# Nanobody substitutions against a bacterial metallopeptidase family protein

Target: MEREEFDLIVEQCWNELPEEWKKELEEANISYEIIDLATNEIAAKAGTSPWNLLGLFSGVPKTVRHKGFEPMAFPDRITVFRLPIMSRVFDIENLRKTIKHVLYHEIGHYFGLSEDELRQAQGDPL

Starting binder (numbered sequentially, not by an antibody scheme): QVQLQESGGGSVQAGGSLTLSCAASGYTDNEKFIGWFRQAPGKENEGVAAIYRSDGSTTYADSVKGRFTISRDNAKDTVYLRMNSLKPEDTAIYYCASEHVPEGSTISRMYWGQGTQVTVSS

All structures and binding effects here are computed rather than measured.

## Step 1

In the binder's CDR3, Ser108 hydrogen-bonds to target Arg88, while Arg109 grazes Asn52 and Arg88. Would S108T with R109W likely compromise the binder's hold?

Yes, the predicted hold weakens, and the starting design remains the running best. No reliable pose emerges, so the contacts cannot implicate either substitution.

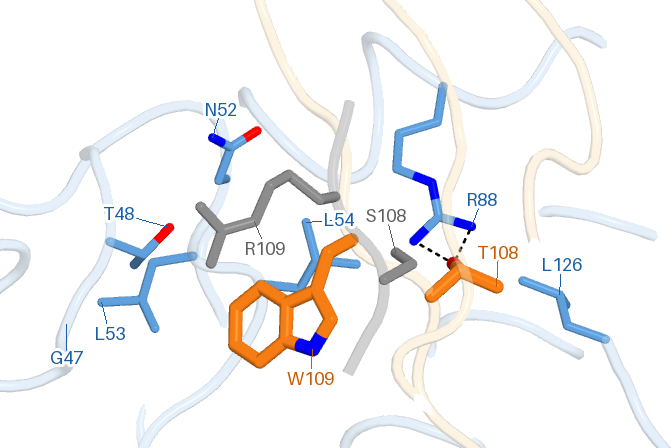
S108T and R109W near target Asn52 and Arg88, with old side chains gray, new ones orange and target residues blue. The close-ups each come from a single predicted structure, whose polar contacts are dashed; a bond that most other predictions lack is treated as absent in the text.

## Step 2

Binder Ser105, in CDR3, only brushes target Arg119. Is S105P likely to make the binder stickier?

Yes, likely stickier, and S105P joins the running best. The proline rests against target His101 and His105. Binder Thr106 gains a backbone hydrogen bond with Leu54 and contact with Gly55, and binder Phe33 reaches Arg88. Proline's rigid ring may preshape the loop.

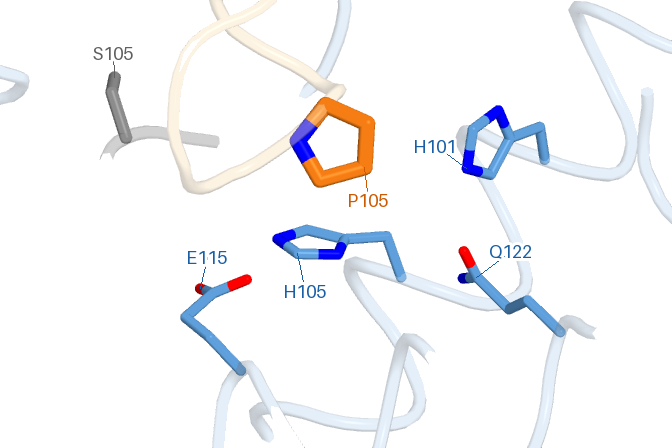
S105P near target His101 and His105, with the old binder superimposed on the new pose.

## Step 3

Binder Pro105 now lies against target His101 and His105. Is P105V affinity-enhancing, affinity-reducing or affinity-neutral?

Strongly affinity-reducing, by prediction, so proline stays. The variant cannot be placed with confidence. Valine is also small and nonpolar, which suggests that proline's backbone constraint is what matters.

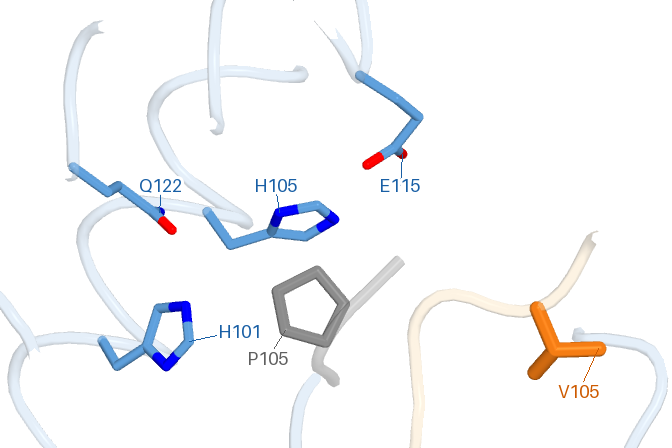
P105V overlaid on the earlier pose, near target His101 and His105.

## Step 4

Binder Glu99, in CDR3, forms a salt bridge with target Arg88, and Pro105 contacts the two histidines. Would E99D with P105S likely loosen the hold?

Yes, probably severely, and both are discarded. The pose becomes uncertain. Ser105 merely restores the starting residue, so the shorter aspartate may add to the damage by reaching Arg88 poorly.

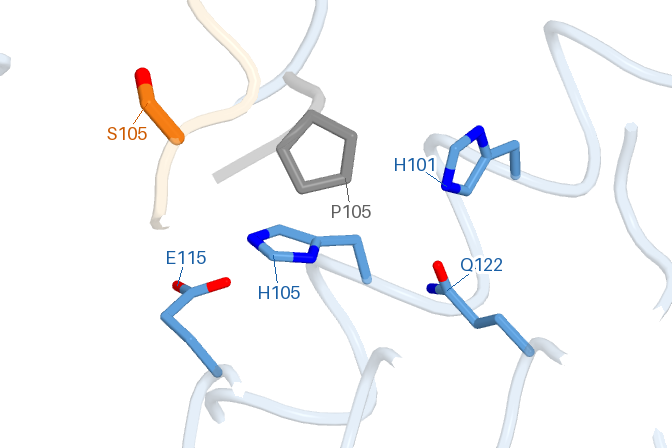
P105S overlaid on the earlier pose, near target His101 and His105.

## Step 5

Binder Phe33, in CDR1, sits against target Arg88 and Phe90, while CDR3 Gly104 skims His105 and Glu115. Are F33L and G104A likely to make the binder stickier?

No, likely far less sticky, and neither is kept. No trustworthy pose results. Losing the aromatic face is a plausible cause, but the substitutions are not separated.

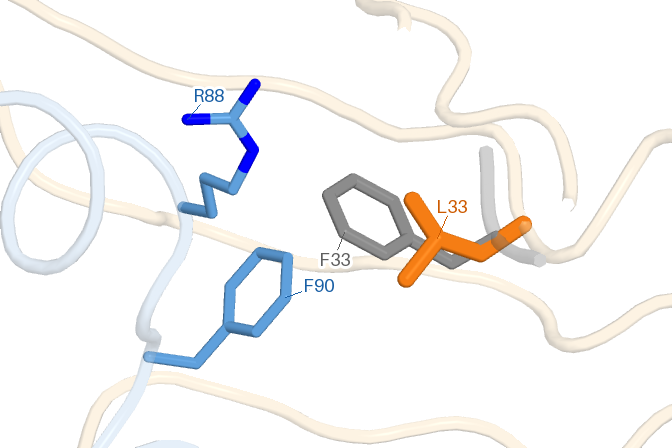
F33L beside target Arg88 and Phe90.

## Step 6

Binder Tyr52, in CDR2, hydrogen-bonds to target Asn94, and CDR3 Ile107 contacts Thr48 and Leu53. Does Y52F with I107W enhance affinity, reduce it or leave it unchanged?

Predicted affinity falls sharply, so the running best stands. The binding geometry is unresolved. Phenylalanine lacks the hydrogen-bonding hydroxyl and tryptophan may crowd the loop; either could be responsible.

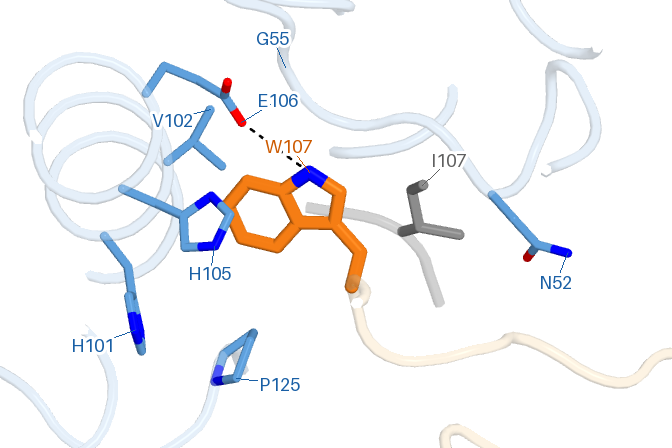
I107W near target Asn52, Gly55 and His105.

## Step 7

Binder Thr106 hydrogen-bonds to the backbone of target Leu54 and to Glu106, and touches Gly55, Val102 and His105. Binder Arg109 grazes Asn52 and Arg88. Would T106G with R109N likely compromise the hold?

Yes, likely badly, and the pair is dropped. No dependable pose is found. Glycine removes the hydroxyl and may loosen the loop, though R109N could contribute.

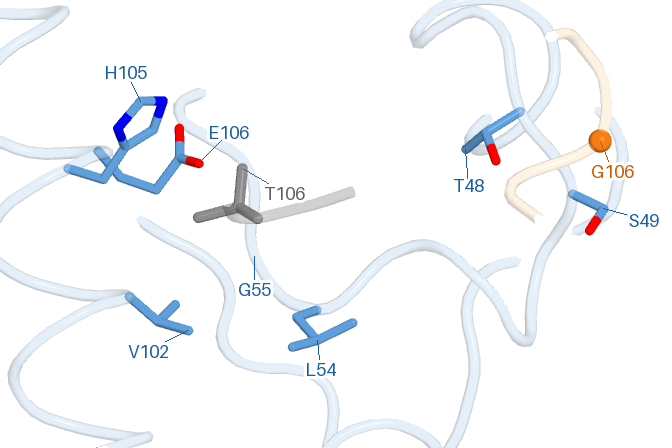
T106G overlaid on the earlier pose, near target Leu54, Gly55 and Glu106.

## Step 8

In the binder's CDR2, Ala50 contacts target Phe90 and Tyr52 hydrogen-bonds to Asn94. Are A50W and Y52W likely to make the binder stickier?

No, likely much less sticky, so both are set aside. The placement is unreliable, but two tryptophans may leave too little room for target Phe90.

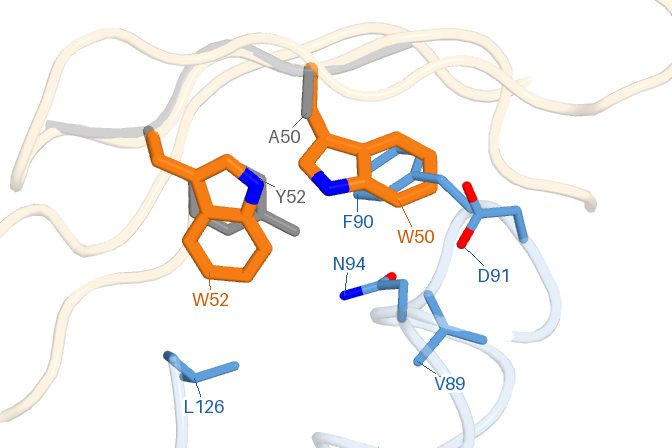
A50W and Y52W overlaid on the earlier pose, near target Phe90 and Asn94.

## Step 9

Binder Phe33 lies against target Arg88 and Phe90. How should F33D be categorised: affinity-enhancing, affinity-reducing or affinity-neutral?

It is predicted to be heavily affinity-reducing, and phenylalanine stays. No convincing pose remains. Aspartate could in principle pair with arginine, but this spot seems to need a broad nonpolar ring, consistent with step 5.

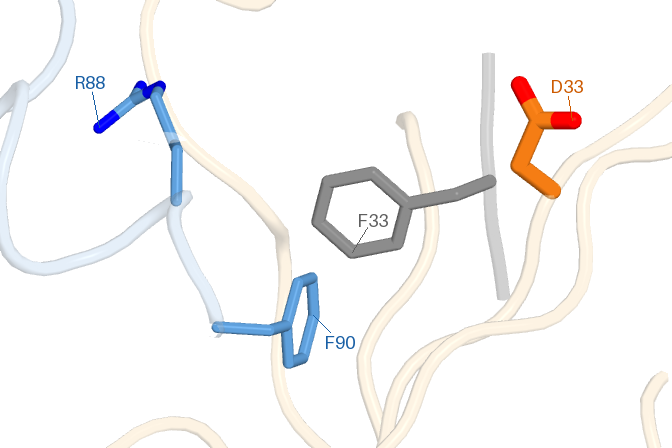
F33D overlaid on the earlier pose, beside target Arg88 and Phe90.

## Step 10

Binder Gly104 skims target His105 and Glu115, while Ser108 hydrogen-bonds to Arg88 and the backbone of Asn52. Would G104D with S108T likely compromise the hold?

Unlikely; the hold probably tightens, and both enter the running best. Asp104 touches and hydrogen-bonds to target His105. Thr108 gives up Arg88, keeps the Asn52 backbone bond and nestles against Asn52 and Leu54.

Together these gains apparently outweigh the like charges of target Glu106 and Glu115 near Asp104, and of target Arg88 near binder Lys32. Three other binder–target contacts lapse: Tyr52–Asn94, Pro105–His101 and Met110–Arg88. Threonine's acceptability here casts suspicion on R109W in step 1, although the background differs.

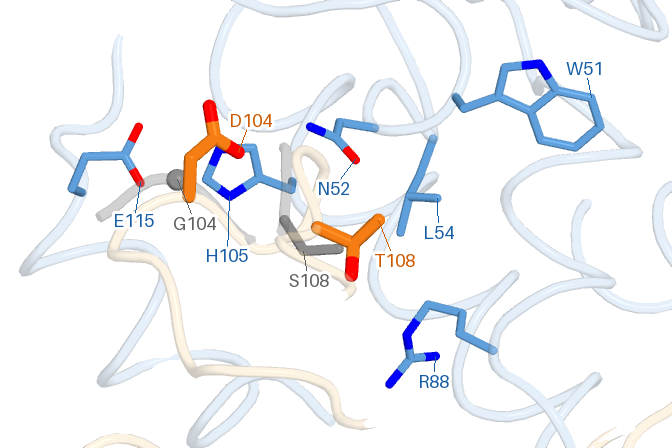
G104D and S108T near target Asn52, Leu54 and His105.

## Step 11

Binder Thr106 bonds to target Leu54 and Glu106 beside Gly55, Val102 and His105, and Ile107 contacts Thr48. Are T106Y and I107F likely to make the binder stickier?

No, likely far less sticky, and the running best is unchanged. The pose is in doubt; adjacent aromatic rings may overfill this site.

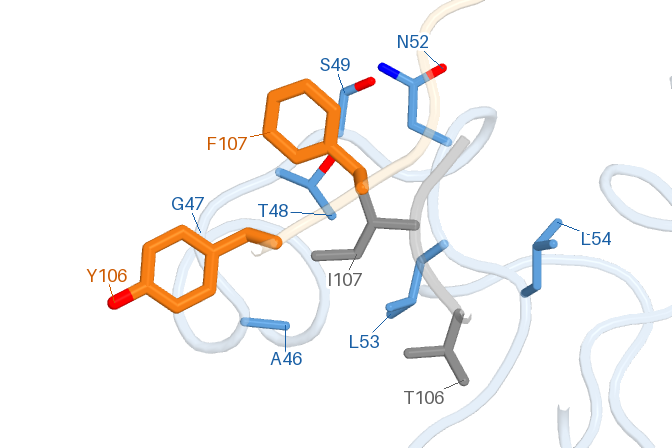
T106Y and I107F overlaid on the earlier pose, near target Thr48, Leu53 and Leu54.

## Step 12

Binder Glu99 pairs with target Arg88, and Thr108 rests on Asn52 and Leu54. Is E99D with T108S affinity-enhancing, affinity-reducing or affinity-neutral?

Markedly affinity-reducing in the model, so neither carries forward. No credible pose emerges. Both substitutions remove a carbon, possibly costing reach at 99 and packing at 108.

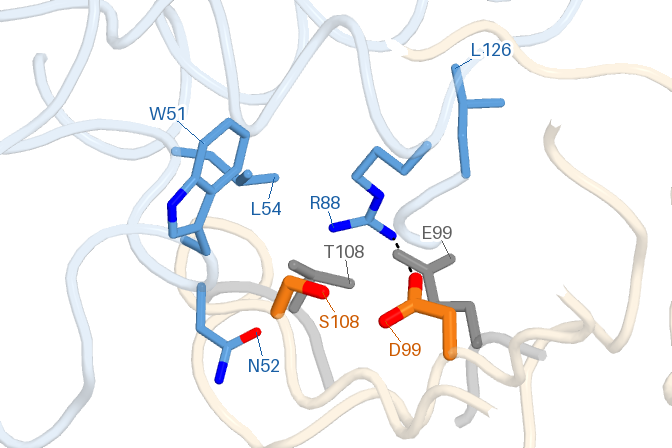
E99D and T108S near target Asn52, Leu54 and Arg88.

## Step 13

Binder Lys32, in CDR1, sits near the like-charged target Arg88, while Thr108 contacts Asn52 and Leu54. Would K32R with T108S likely weaken the hold?

Yes, probably greatly, and both are discarded. Arg32 remains near Arg88 but touches target Leu126 and hydrogen-bonds to its backbone. Ser108 keeps threonine's contacts and adds a hydrogen bond to Asn52. These contacts do not explain the loss.

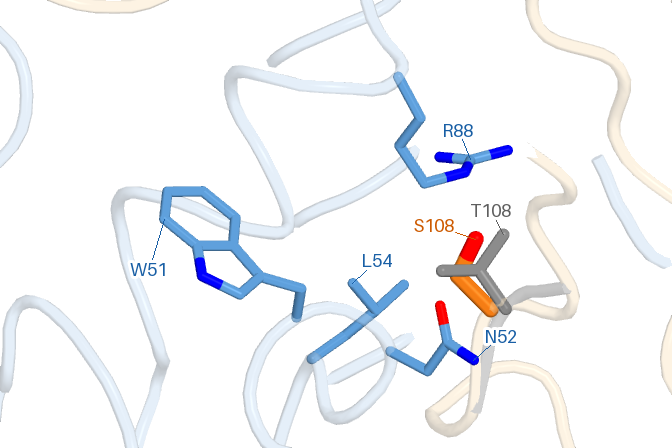
T108S beside target Asn52 and Leu54.

## Step 14

Binder Thr106 hydrogen-bonds to target Leu54 and Glu106 and touches Gly55, Val102 and His105. Is T106W likely to make the binder stickier?

No, likely much less sticky, so it is not adopted. Tryptophan keeps the Leu54 backbone bond but loses the Glu106 hydrogen bond and Val102 contact. Binder Asp104 also stops packing against target His105. The site appears to prefer a small hydroxyl-bearing residue.

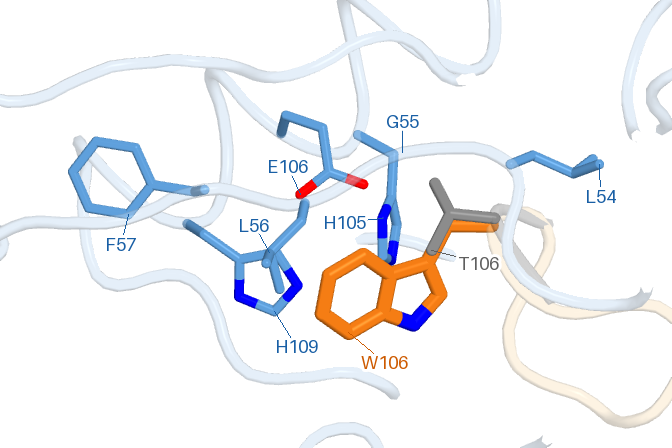
T106W among target Leu54, Gly55, His105 and Glu106.

## Step 15

Binder Thr106 makes those same contacts, while CDR3 Met110 lightly brushes target Asn52, Ser87 and Arg88. How does T106S with M110L classify: affinity-enhancing, affinity-reducing or affinity-neutral?

Strongly affinity-reducing, as computed, and the pair is dropped. Serine keeps both hydrogen bonds but packs only against target Gly55. Leu110 brushes the same residues as methionine. The contacts do not settle which substitution is costly.

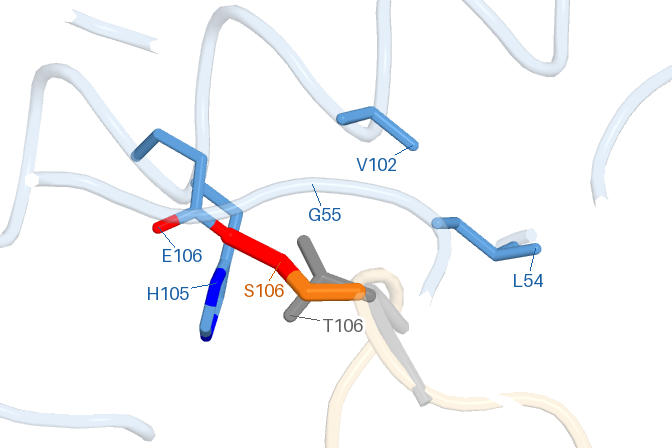
T106S near target Leu54, Gly55 and Glu106.

## Step 16

Binder Thr59, in CDR2, touches target Phe90 and hydrogen-bonds to Asp91, while Thr106 bonds to Leu54 and Glu106. Would T59V with T106S likely compromise the hold?

Unlikely; the hold probably tightens, and both join the running best. Val59 gives up the hydrogen bond and lies against target Phe90 and Asp91, and binder Tyr52 regains its bond to Asn94. Ser106 behaves as in step 15, making M110L the likelier culprit there. Valine's nonpolar surface may suit Phe90, though neither substitution is tested alone.

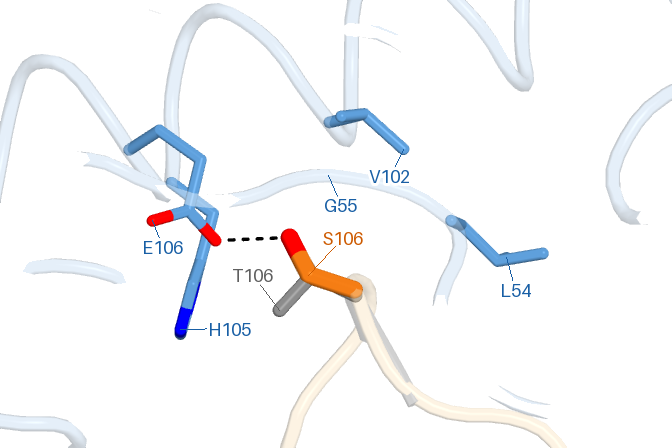
T106S beside target Leu54, Gly55 and Glu106.

## What this target wants

The best design overall carries T59V, G104D, S105P, T106S and S108T. It is predicted to bind far better than the start, with a confidently modelled interface.

Final binder: QVQLQESGGGSVQAGGSLTLSCAASGYTDNEKFIGWFRQAPGKENEGVAAIYRSDGSTVYADSVKGRFTISRDNAKDTVYLRMNSLKPEDTAIYYCASEHVPEDPSITRMYWGQGTQVTVSS

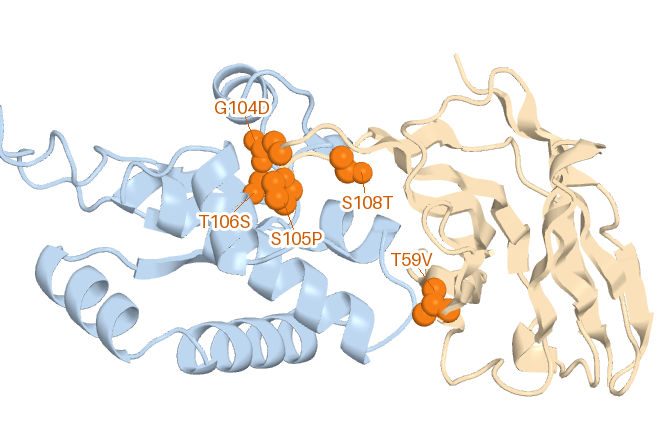
The final complex, with the target pale blue, the binder pale orange and side chains that differ from the start as orange spheres.

The predictions favor a nonpolar cradle for target Phe90, built from aromatic binder Phe33 and Phe37 with compact Ala50 and Val59. They retain glutamates at binder 99 and 44, pairing with target Arg88 and Arg82, and Tyr52 bonding to target Asn94.

In CDR3, they favor Asp104 and rigid Pro105 against target His105, a small hydroxyl side chain at 106 for target Glu106, and Ile107 and Thr108 along target Thr48, Asn52 and Leu54.

They disfavor aspartate at binder 33, valine at 105 and tryptophan at 106. Evidence from paired substitutions also cautions against shortening Glu99 or Thr108, adding bulk at 50, 52 or 107, and replacing Arg109 or Met110.